Mutations in a minibinder against an Actinomycetes TfoX N-terminal domain-containing protein

The target is a TfoX N-terminal domain-containing protein from Actinomycetes.

Target sequence: MDVLLLDRLRALFAGRTDVVEKPMVGGRSFVVDGRMCCGATTGGLMVRVGRAGRDAALAEPHVQPLRMGRRTVAAFVVVAPEAVADDDDLAAWVRRAEDSLRG

Starting binder: HLSLKEKIKRFLERELGVDADALIKKLWERIPELNGEYFVFEITDADGKRRRVTVYLAREDGKRRADVFIEPAGSNPDELDDDNLEFFSDDD

Predicted structure:
């Protein structure tokens, strides 16, 4: 797990009463209003993009499906750490994740 | 504090509306032998719908963790739906 990425996510969600940080296999997740939103994993930033947003997200560089064993988790992608090294890029992916919770 | 076993049992009973004692017993008989494997079960819920339960179990940093998915039985076998995903750990 990327500890620096985790700390950056904690900073983005600082002060939010609607967000709960939870451990998961392979990382830590941030649950927004009871729905898993994003997280820091060994593979990078886990992001809910919704089933409708999946193809567009996977077309971007350094984005891969989230896998649990040989199966994919349809609503999520993993963005490699180098693709979110810039704070603006990280914030944009988190905003995309939060937007997906409404749709 | 609830055990990992009891946490998973309560989740399954809440989401499926059925007594999960037998399912939990079968799962726990296999846990000492497993790390990083999936258990897949099919069960009829209280509404008569066939459900597929996937349990991913792993030990990380000396702690046991479980990711549990509940899906319609006819869903895509190569994908997991996150609508009924829940995470459990010995340390929470």

All structures and changes in binding described here are computed predictions, not measurements.

Step 1. F69→D, in the binder's third strand, is predicted to leave binding about the same. It exchanges an aromatic ring for a small acid, but neither version of the binder can be placed reliably on the target, so there are no contacts to compare. The starting design remains the baseline, the best design so far and the one that receives the next mutation.

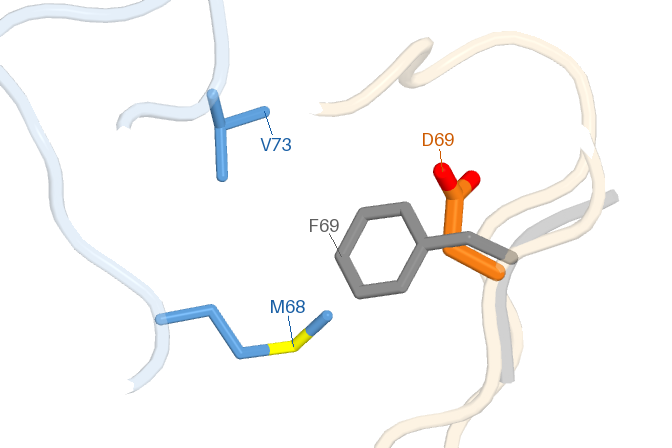
Binder F69→D with target M68 and V73, showing the old side chain in gray, the new one in orange and target residues in blue. Here and below, any dashes link polar atoms that lie close in one sampled model; the text goes by what most predictions agree on, which may be fewer bonds.

Step 2. E79→T also makes no appreciable difference to predicted binding. A binder loop loses a negative charge and gains a short polar side chain, yet how the two proteins meet is still uncertain. The mutation is dropped.

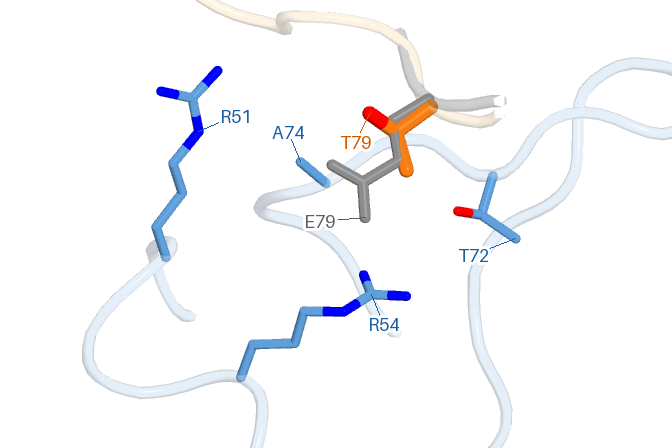
Binder E79→T with target R51, R54, T72 and A74.

Step 3. D82→P is predicted to improve binding greatly. With aspartate at this loop position the binder has no dependable placement; with proline it settles onto the target, the ring resting against target M36, V73 and F76. A nonpolar ring probably suits that hydrophobic patch better than a carboxylate, which is costly to remove from water, and proline may also stiffen the loop in a useful shape. This becomes the baseline.

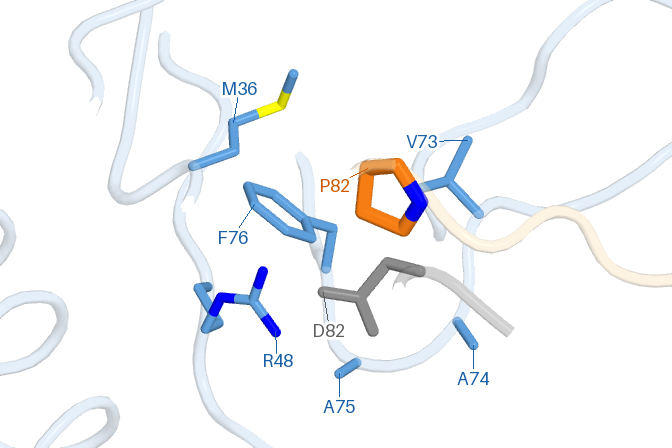
Binder D82→P with target M36, R48, V73, A74, A75 and F76.

Step 4. E79→Q is predicted to impair binding. The glutamate only grazes target T72 and A74, whereas glutamine hydrogen-bonds to T72 and lies against A74. Binder L80 gains contact with target V73, and binder D92 replaces F87 against target P23. The added contacts do not explain the decline, though losing a negative charge near an arginine-rich surface might. The baseline keeps E79.

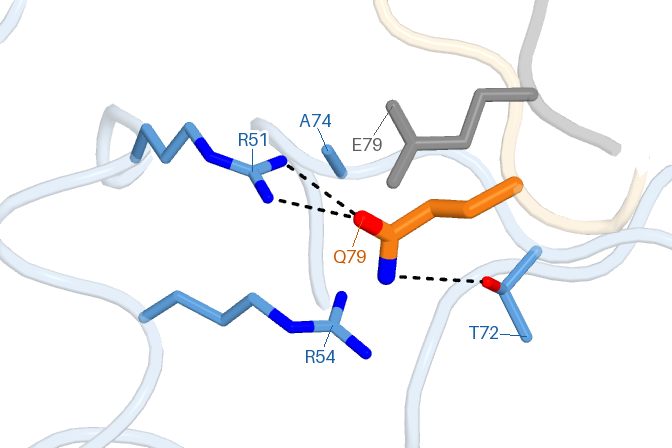
Binder E79→Q with target R51, R54, T72 and A74.

Step 5. With L80→Y, predicted binding holds about level. Both residues lean on target M68 and R71 and form backbone hydrogen bonds with target T72 and A74, so the ring appears able to do leucine's job in this loop. Other contacts are traded: binder Y38 gains a hydrogen bond to the backbone of target G69, for example, while binder T54 loses one to target R71. L80 stays.

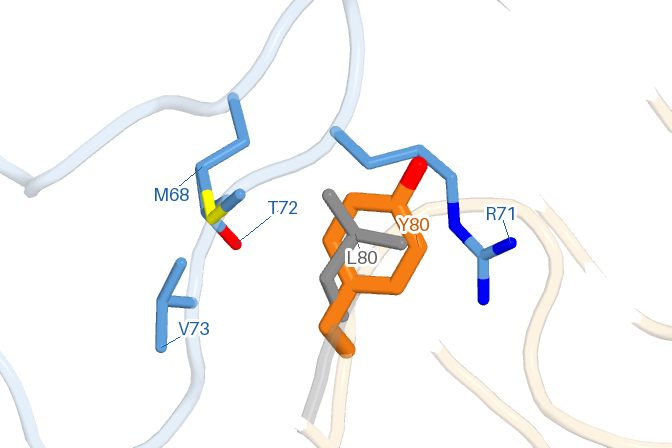
Binder L80→Y with target M68, R71, T72 and V73.

Step 6. D67→V impairs predicted binding. From the third strand, the aspartate touches target M24, V25 and M68 and hydrogen-bonds to the V25 backbone; valine retains only M68. Binder P82 also loses target V73 and F76, and binder D83 its salt bridge to target R48, although binder E79 gains one to target R54. Despite its hydrophobic neighbours, position 67 seems to need a polar group for the target backbone. The baseline stands.

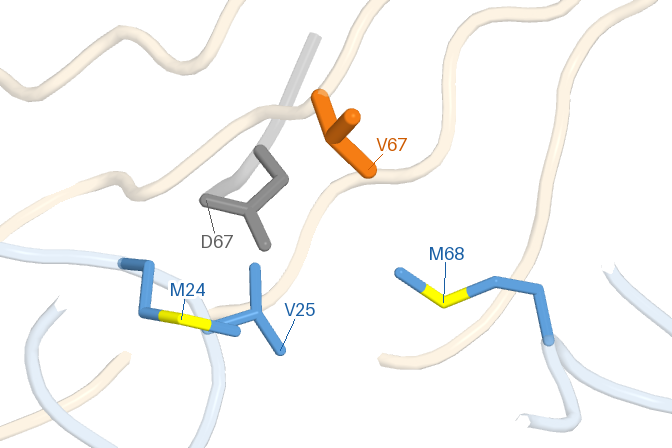
Binder D67→V with target M24, V25 and M68.

Step 7. L80→Q + F87→I is predicted to impair binding severely. In the baseline, binder L80 sits against target M68 and R71, while binder F87, in the fourth strand, covers target P23, M24 and V25. The mutant can no longer be positioned with confidence. Making one side chain polar and shrinking the other may weaken two hydrophobic contacts at once, but their shares cannot be separated. Neither is kept.

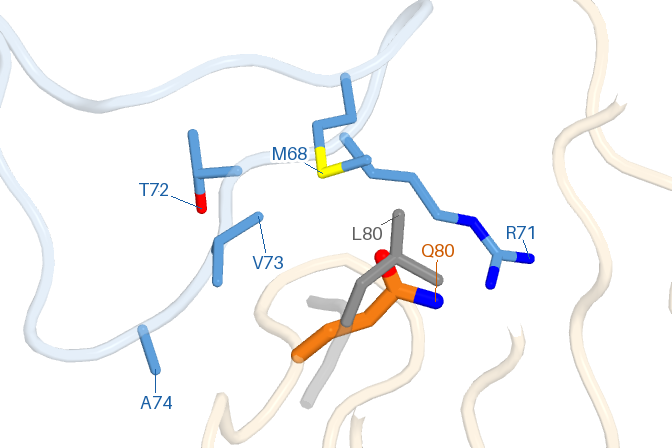
Binder L80→Q with target M68, R71, T72, V73 and A74.

Step 8. For D78→Q, the prediction is impaired binding. This loop residue makes a backbone-to-backbone hydrogen bond with target T72 both before and after, so the contacts offer no explanation. The aspartate might help through its charge or by shaping the loop, and it stays in the baseline.

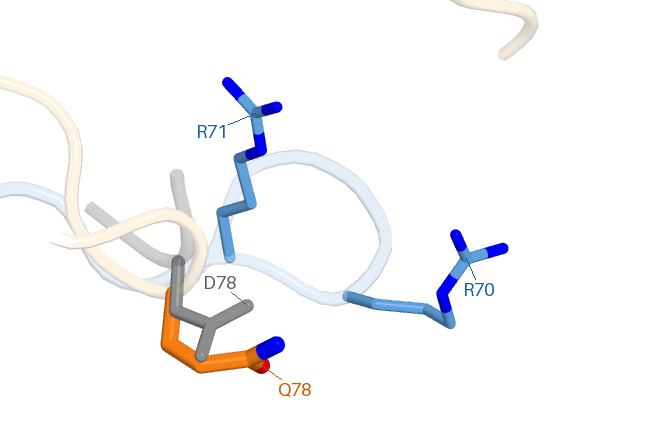
Binder D78→Q with target R70 and R71.

Step 9. R52→W + D67→F is expected to impair binding. Binder R52, in the second strand, lies near the like charge of target R71; tryptophan removes that pairing but finds no lasting contact. Phenylalanine at 67 still meets target V25 and M68, yet loses M24 and the hydrogen bond to the V25 backbone. That loss echoes step 6 and is a plausible cause, though either mutation could contribute. Both are discarded.

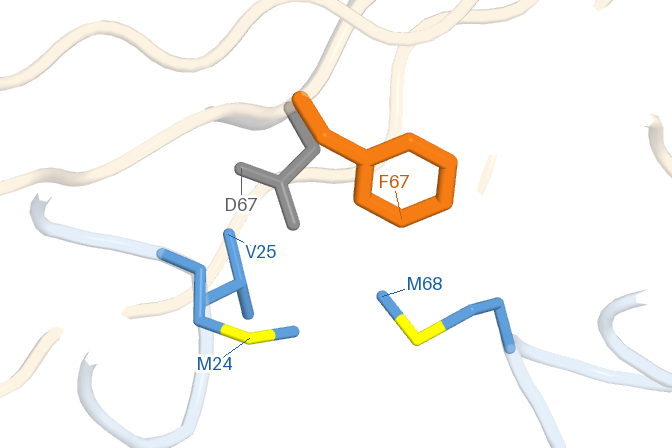
Binder D67→F with target M24, V25 and M68.

Step 10. E60→Y leaves predicted binding essentially unchanged. The second-strand glutamate touches target V25 and hydrogen-bonds to the backbone of target G26, while tyrosine makes no persistent contact. Those interactions appear dispensable, or are perhaps offset by binder E79 settling against target A74. The baseline retains E60.

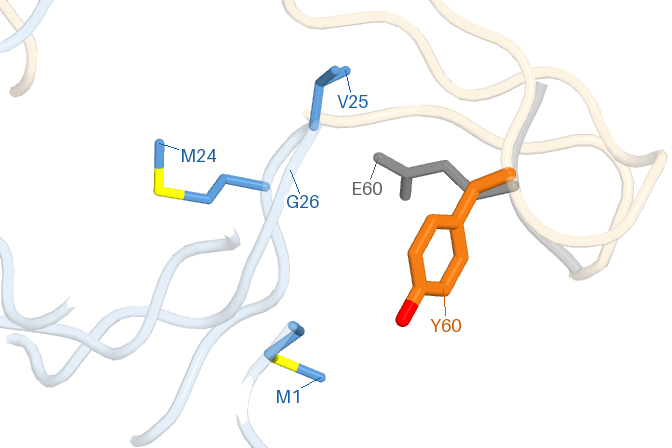
Binder E60→Y with target M1, M24, V25 and G26.

Step 11. R52→P + E60→P is predicted to impair binding. Position 52 sheds its charge near target R71, and position 60 loses target V25 and G26. Binder E71 gains a salt bridge to target R71, and binder R65 replaces F87 against target P23. Since step 10 tolerates losing the E60 contacts, strand distortion is a likelier cause: both prolines fall in the second strand and lack the backbone NH used in sheet pairing. Neither is tested alone, and neither is carried forward.

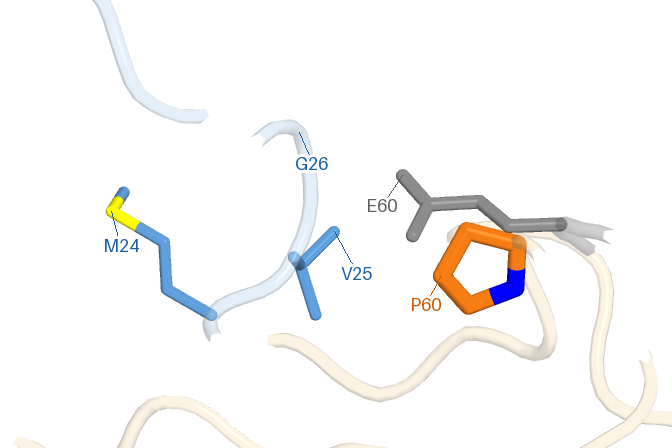
Binder E60→P with target M24, V25 and G26.

Step 12. D67→K severely impairs predicted binding. Lysine reaches target V25 and M68 but gives up M24 and the hydrogen bond to the V25 backbone, and binder Y56 also loses target V25. New links from binder E71 and E79 to target R71 evidently do not compensate. Like valine and phenylalanine, a charged lysine side chain cannot accept a hydrogen bond, and reversing the charge near a basic surface may explain the larger penalty. D67 stays.

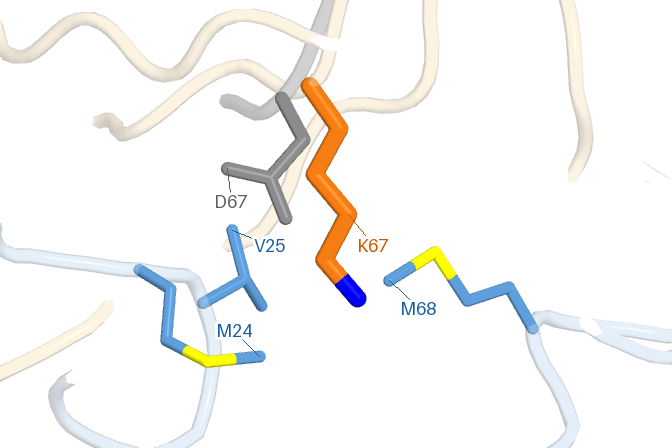
Binder D67→K with target M24, V25 and M68.

Step 13. D67→R + L80→I is predicted to impair binding sharply. The baseline holds target M24, V25 and M68 through D67, and the backbone of target T72 and A74 through L80; the mutant has no reliable arrangement to compare. A positive charge at 67 is suspect after step 12, but isoleucine's branching near the backbone could also disturb the loop. The pair is dropped.

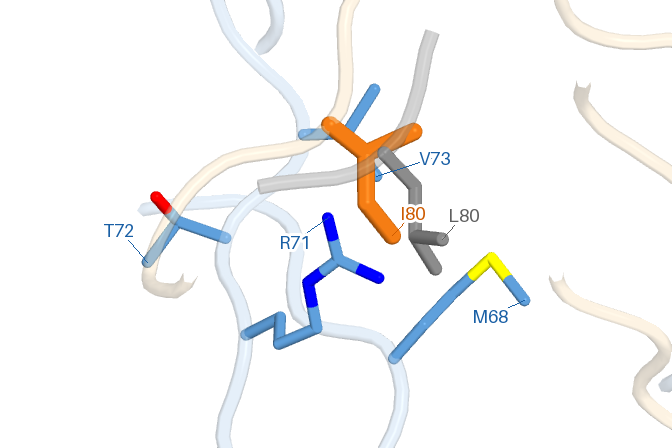
Binder L80→I with target M68, R71, T72 and V73.

Step 14. K5→R + R65→K is predicted to improve binding. Both swaps conserve charge. Position 5, in the first helix, has no sustained target contact in either form, and position 65, in the third strand, only brushes target V25 before and after. Binder D83 gains contact with target R35, while binder E60 loses target V25. These shifts do not clearly explain the gain, and neither mutation can be credited alone. Both join P82 in the baseline.

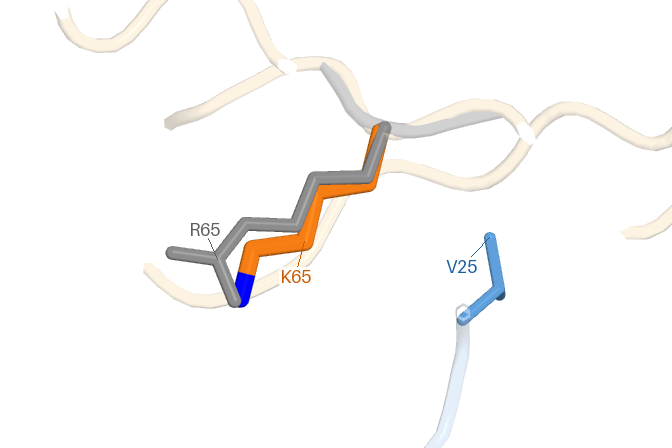
Binder R65→K with target V25.

Step 15. A66→V has little effect on predicted binding. Alanine and valine at this third-strand position both make only glancing contact with target V25, so the extra hydrophobic bulk apparently adds nothing to the interface. A66 is retained.

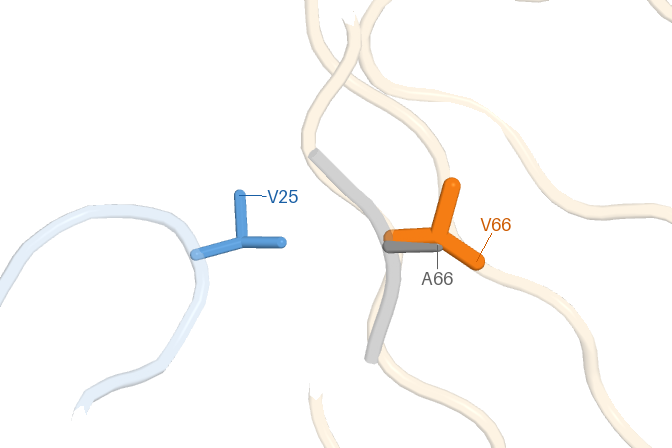
Binder A66→V with target V25.

Step 16. A66→S + D78→P impairs computed binding. Serine skims target V25 much as alanine does, but proline loses the backbone hydrogen bond to target T72 and scarcely meets target R71 or T72. Binder Y38 and T54 let go of target R71, and binder Y56 of target M68, while contacts form around target M24 and V25. Disruption of the loop by proline is a reasonable inference, though serine's effect is not isolated. The baseline is unchanged.

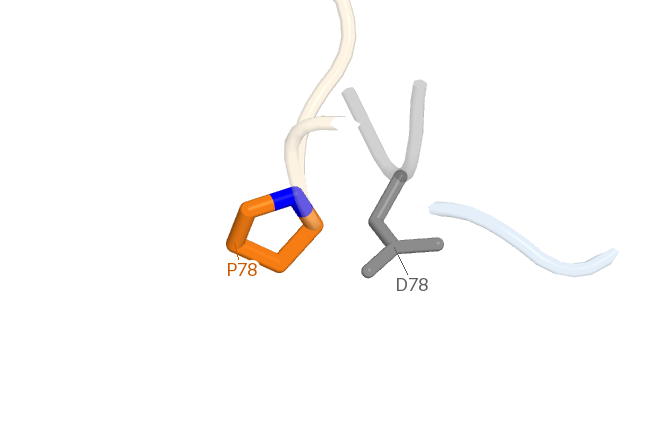
Binder D78→P, with no target residue near enough to be drawn.

Step 17. Y38→S is predicted to improve binding. The first-strand tyrosine lies against target M68, G69 and R71 and hydrogen-bonds to the M68 backbone, whereas serine hardly reaches M68. Binder Y56 also loses a hydrogen bond to the backbone of target G69, and binder D83 its packing against target R35. These losses do not account for the improvement; possibly the bulky ring crowds this target loop. S38 enters the baseline.

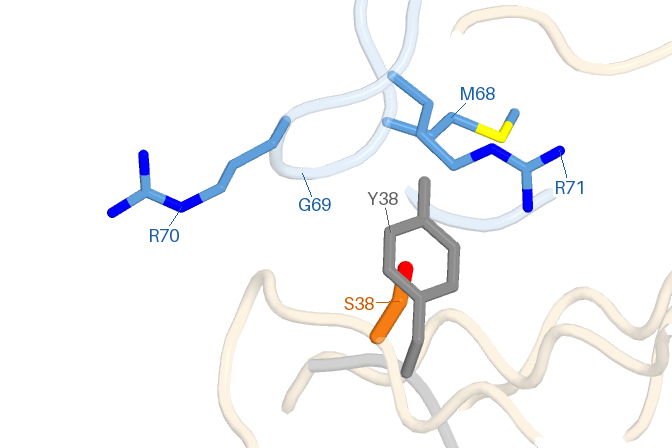
Binder Y38→S with target M68, G69, R70 and R71.

Step 18. D78→Y + L85→F is predicted to impair binding. Tyrosine preserves the backbone pairing with target T72 and adds another hydrogen bond to it. At loop position 85, phenylalanine presses on target M24 and M36, which leucine only grazes. However, binder D83 loses its salt bridge to target R35. That loss, or removal of the acid at 78 as in step 8, may outweigh the new contacts, though the mutations are not separated. Neither is kept.

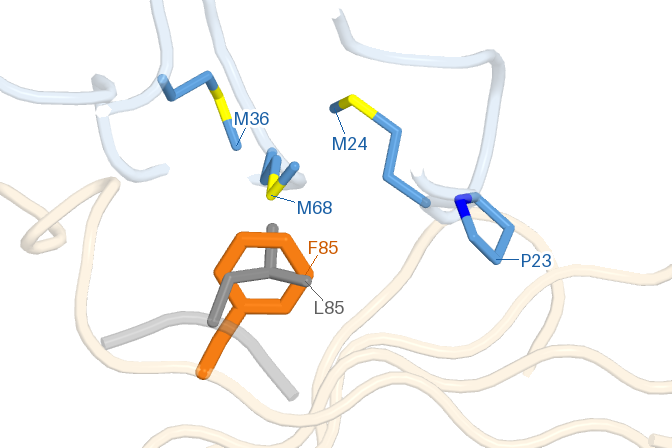
Binder L85→F with target P23, M24, M36 and M68.

The best design is the baseline from step 17, carrying K5→R + Y38→S + R65→K + D82→P. It is predicted to bind far better than the starting design, and its interface is modelled with confidence.

Final binder: HLSLREKIKRFLERELGVDADALIKKLWERIPELNGESFVFEITDADGKRRRVTVYLAREDGKRKADVFIEPAGSNPDELDPDNLEFFSDDD

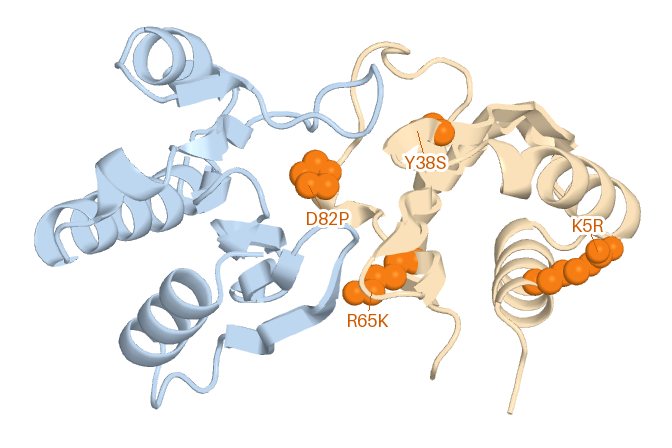
The final complex, with the target in pale blue, the binder in pale orange and side chains that differ from the start as orange spheres.

The predictions favor a binder whose loop at 77–83 runs along target residues 71–76. Proline at binder 82 brings the largest gain and, in the final design, sits against target V73, A74 and F76. Binder D78 pairs its backbone with target T72, and binder L80 with target T72 and A74; leucine and tyrosine serve about equally at 80. Acids appear to suit this loop: binder E79 forms a salt bridge with target R51, and binder D83 with target R35 and R48. Once P82 is present, every variant replacing D78 or E79 impairs predicted binding, although two of these carry a second mutation.

On the binder's sheet, the predictions favor aspartate at 67, bonded to the backbone of target V25. Aromatic side chains cover the surrounding nonpolar surface, with binder Y56 on target V25, M68 and G69, binder F69 on target M68, and binder F87 on target P23, M24 and V25. Binder T54 and E71 supply polar partners for target R71. These five roles rest on modelled contacts, without single mutations in a well-placed binder to confirm them. Serine is preferred to tyrosine at binder 38, R5 and K65 are favored as a pair, and binder 60 and 66 tolerate tyrosine and valine respectively.

The predictions argue against hydrophobic and especially positive side chains at binder 67. On the weaker evidence of paired mutations, they also disfavor proline at 78 or in the second strand, and a polar residue at 80 combined with a smaller one at 87. Extra contacts alone are a poor guide: the favored designs combine hydrogen bonds to the target backbone, acids near its arginines and a proline on its hydrophobic patch.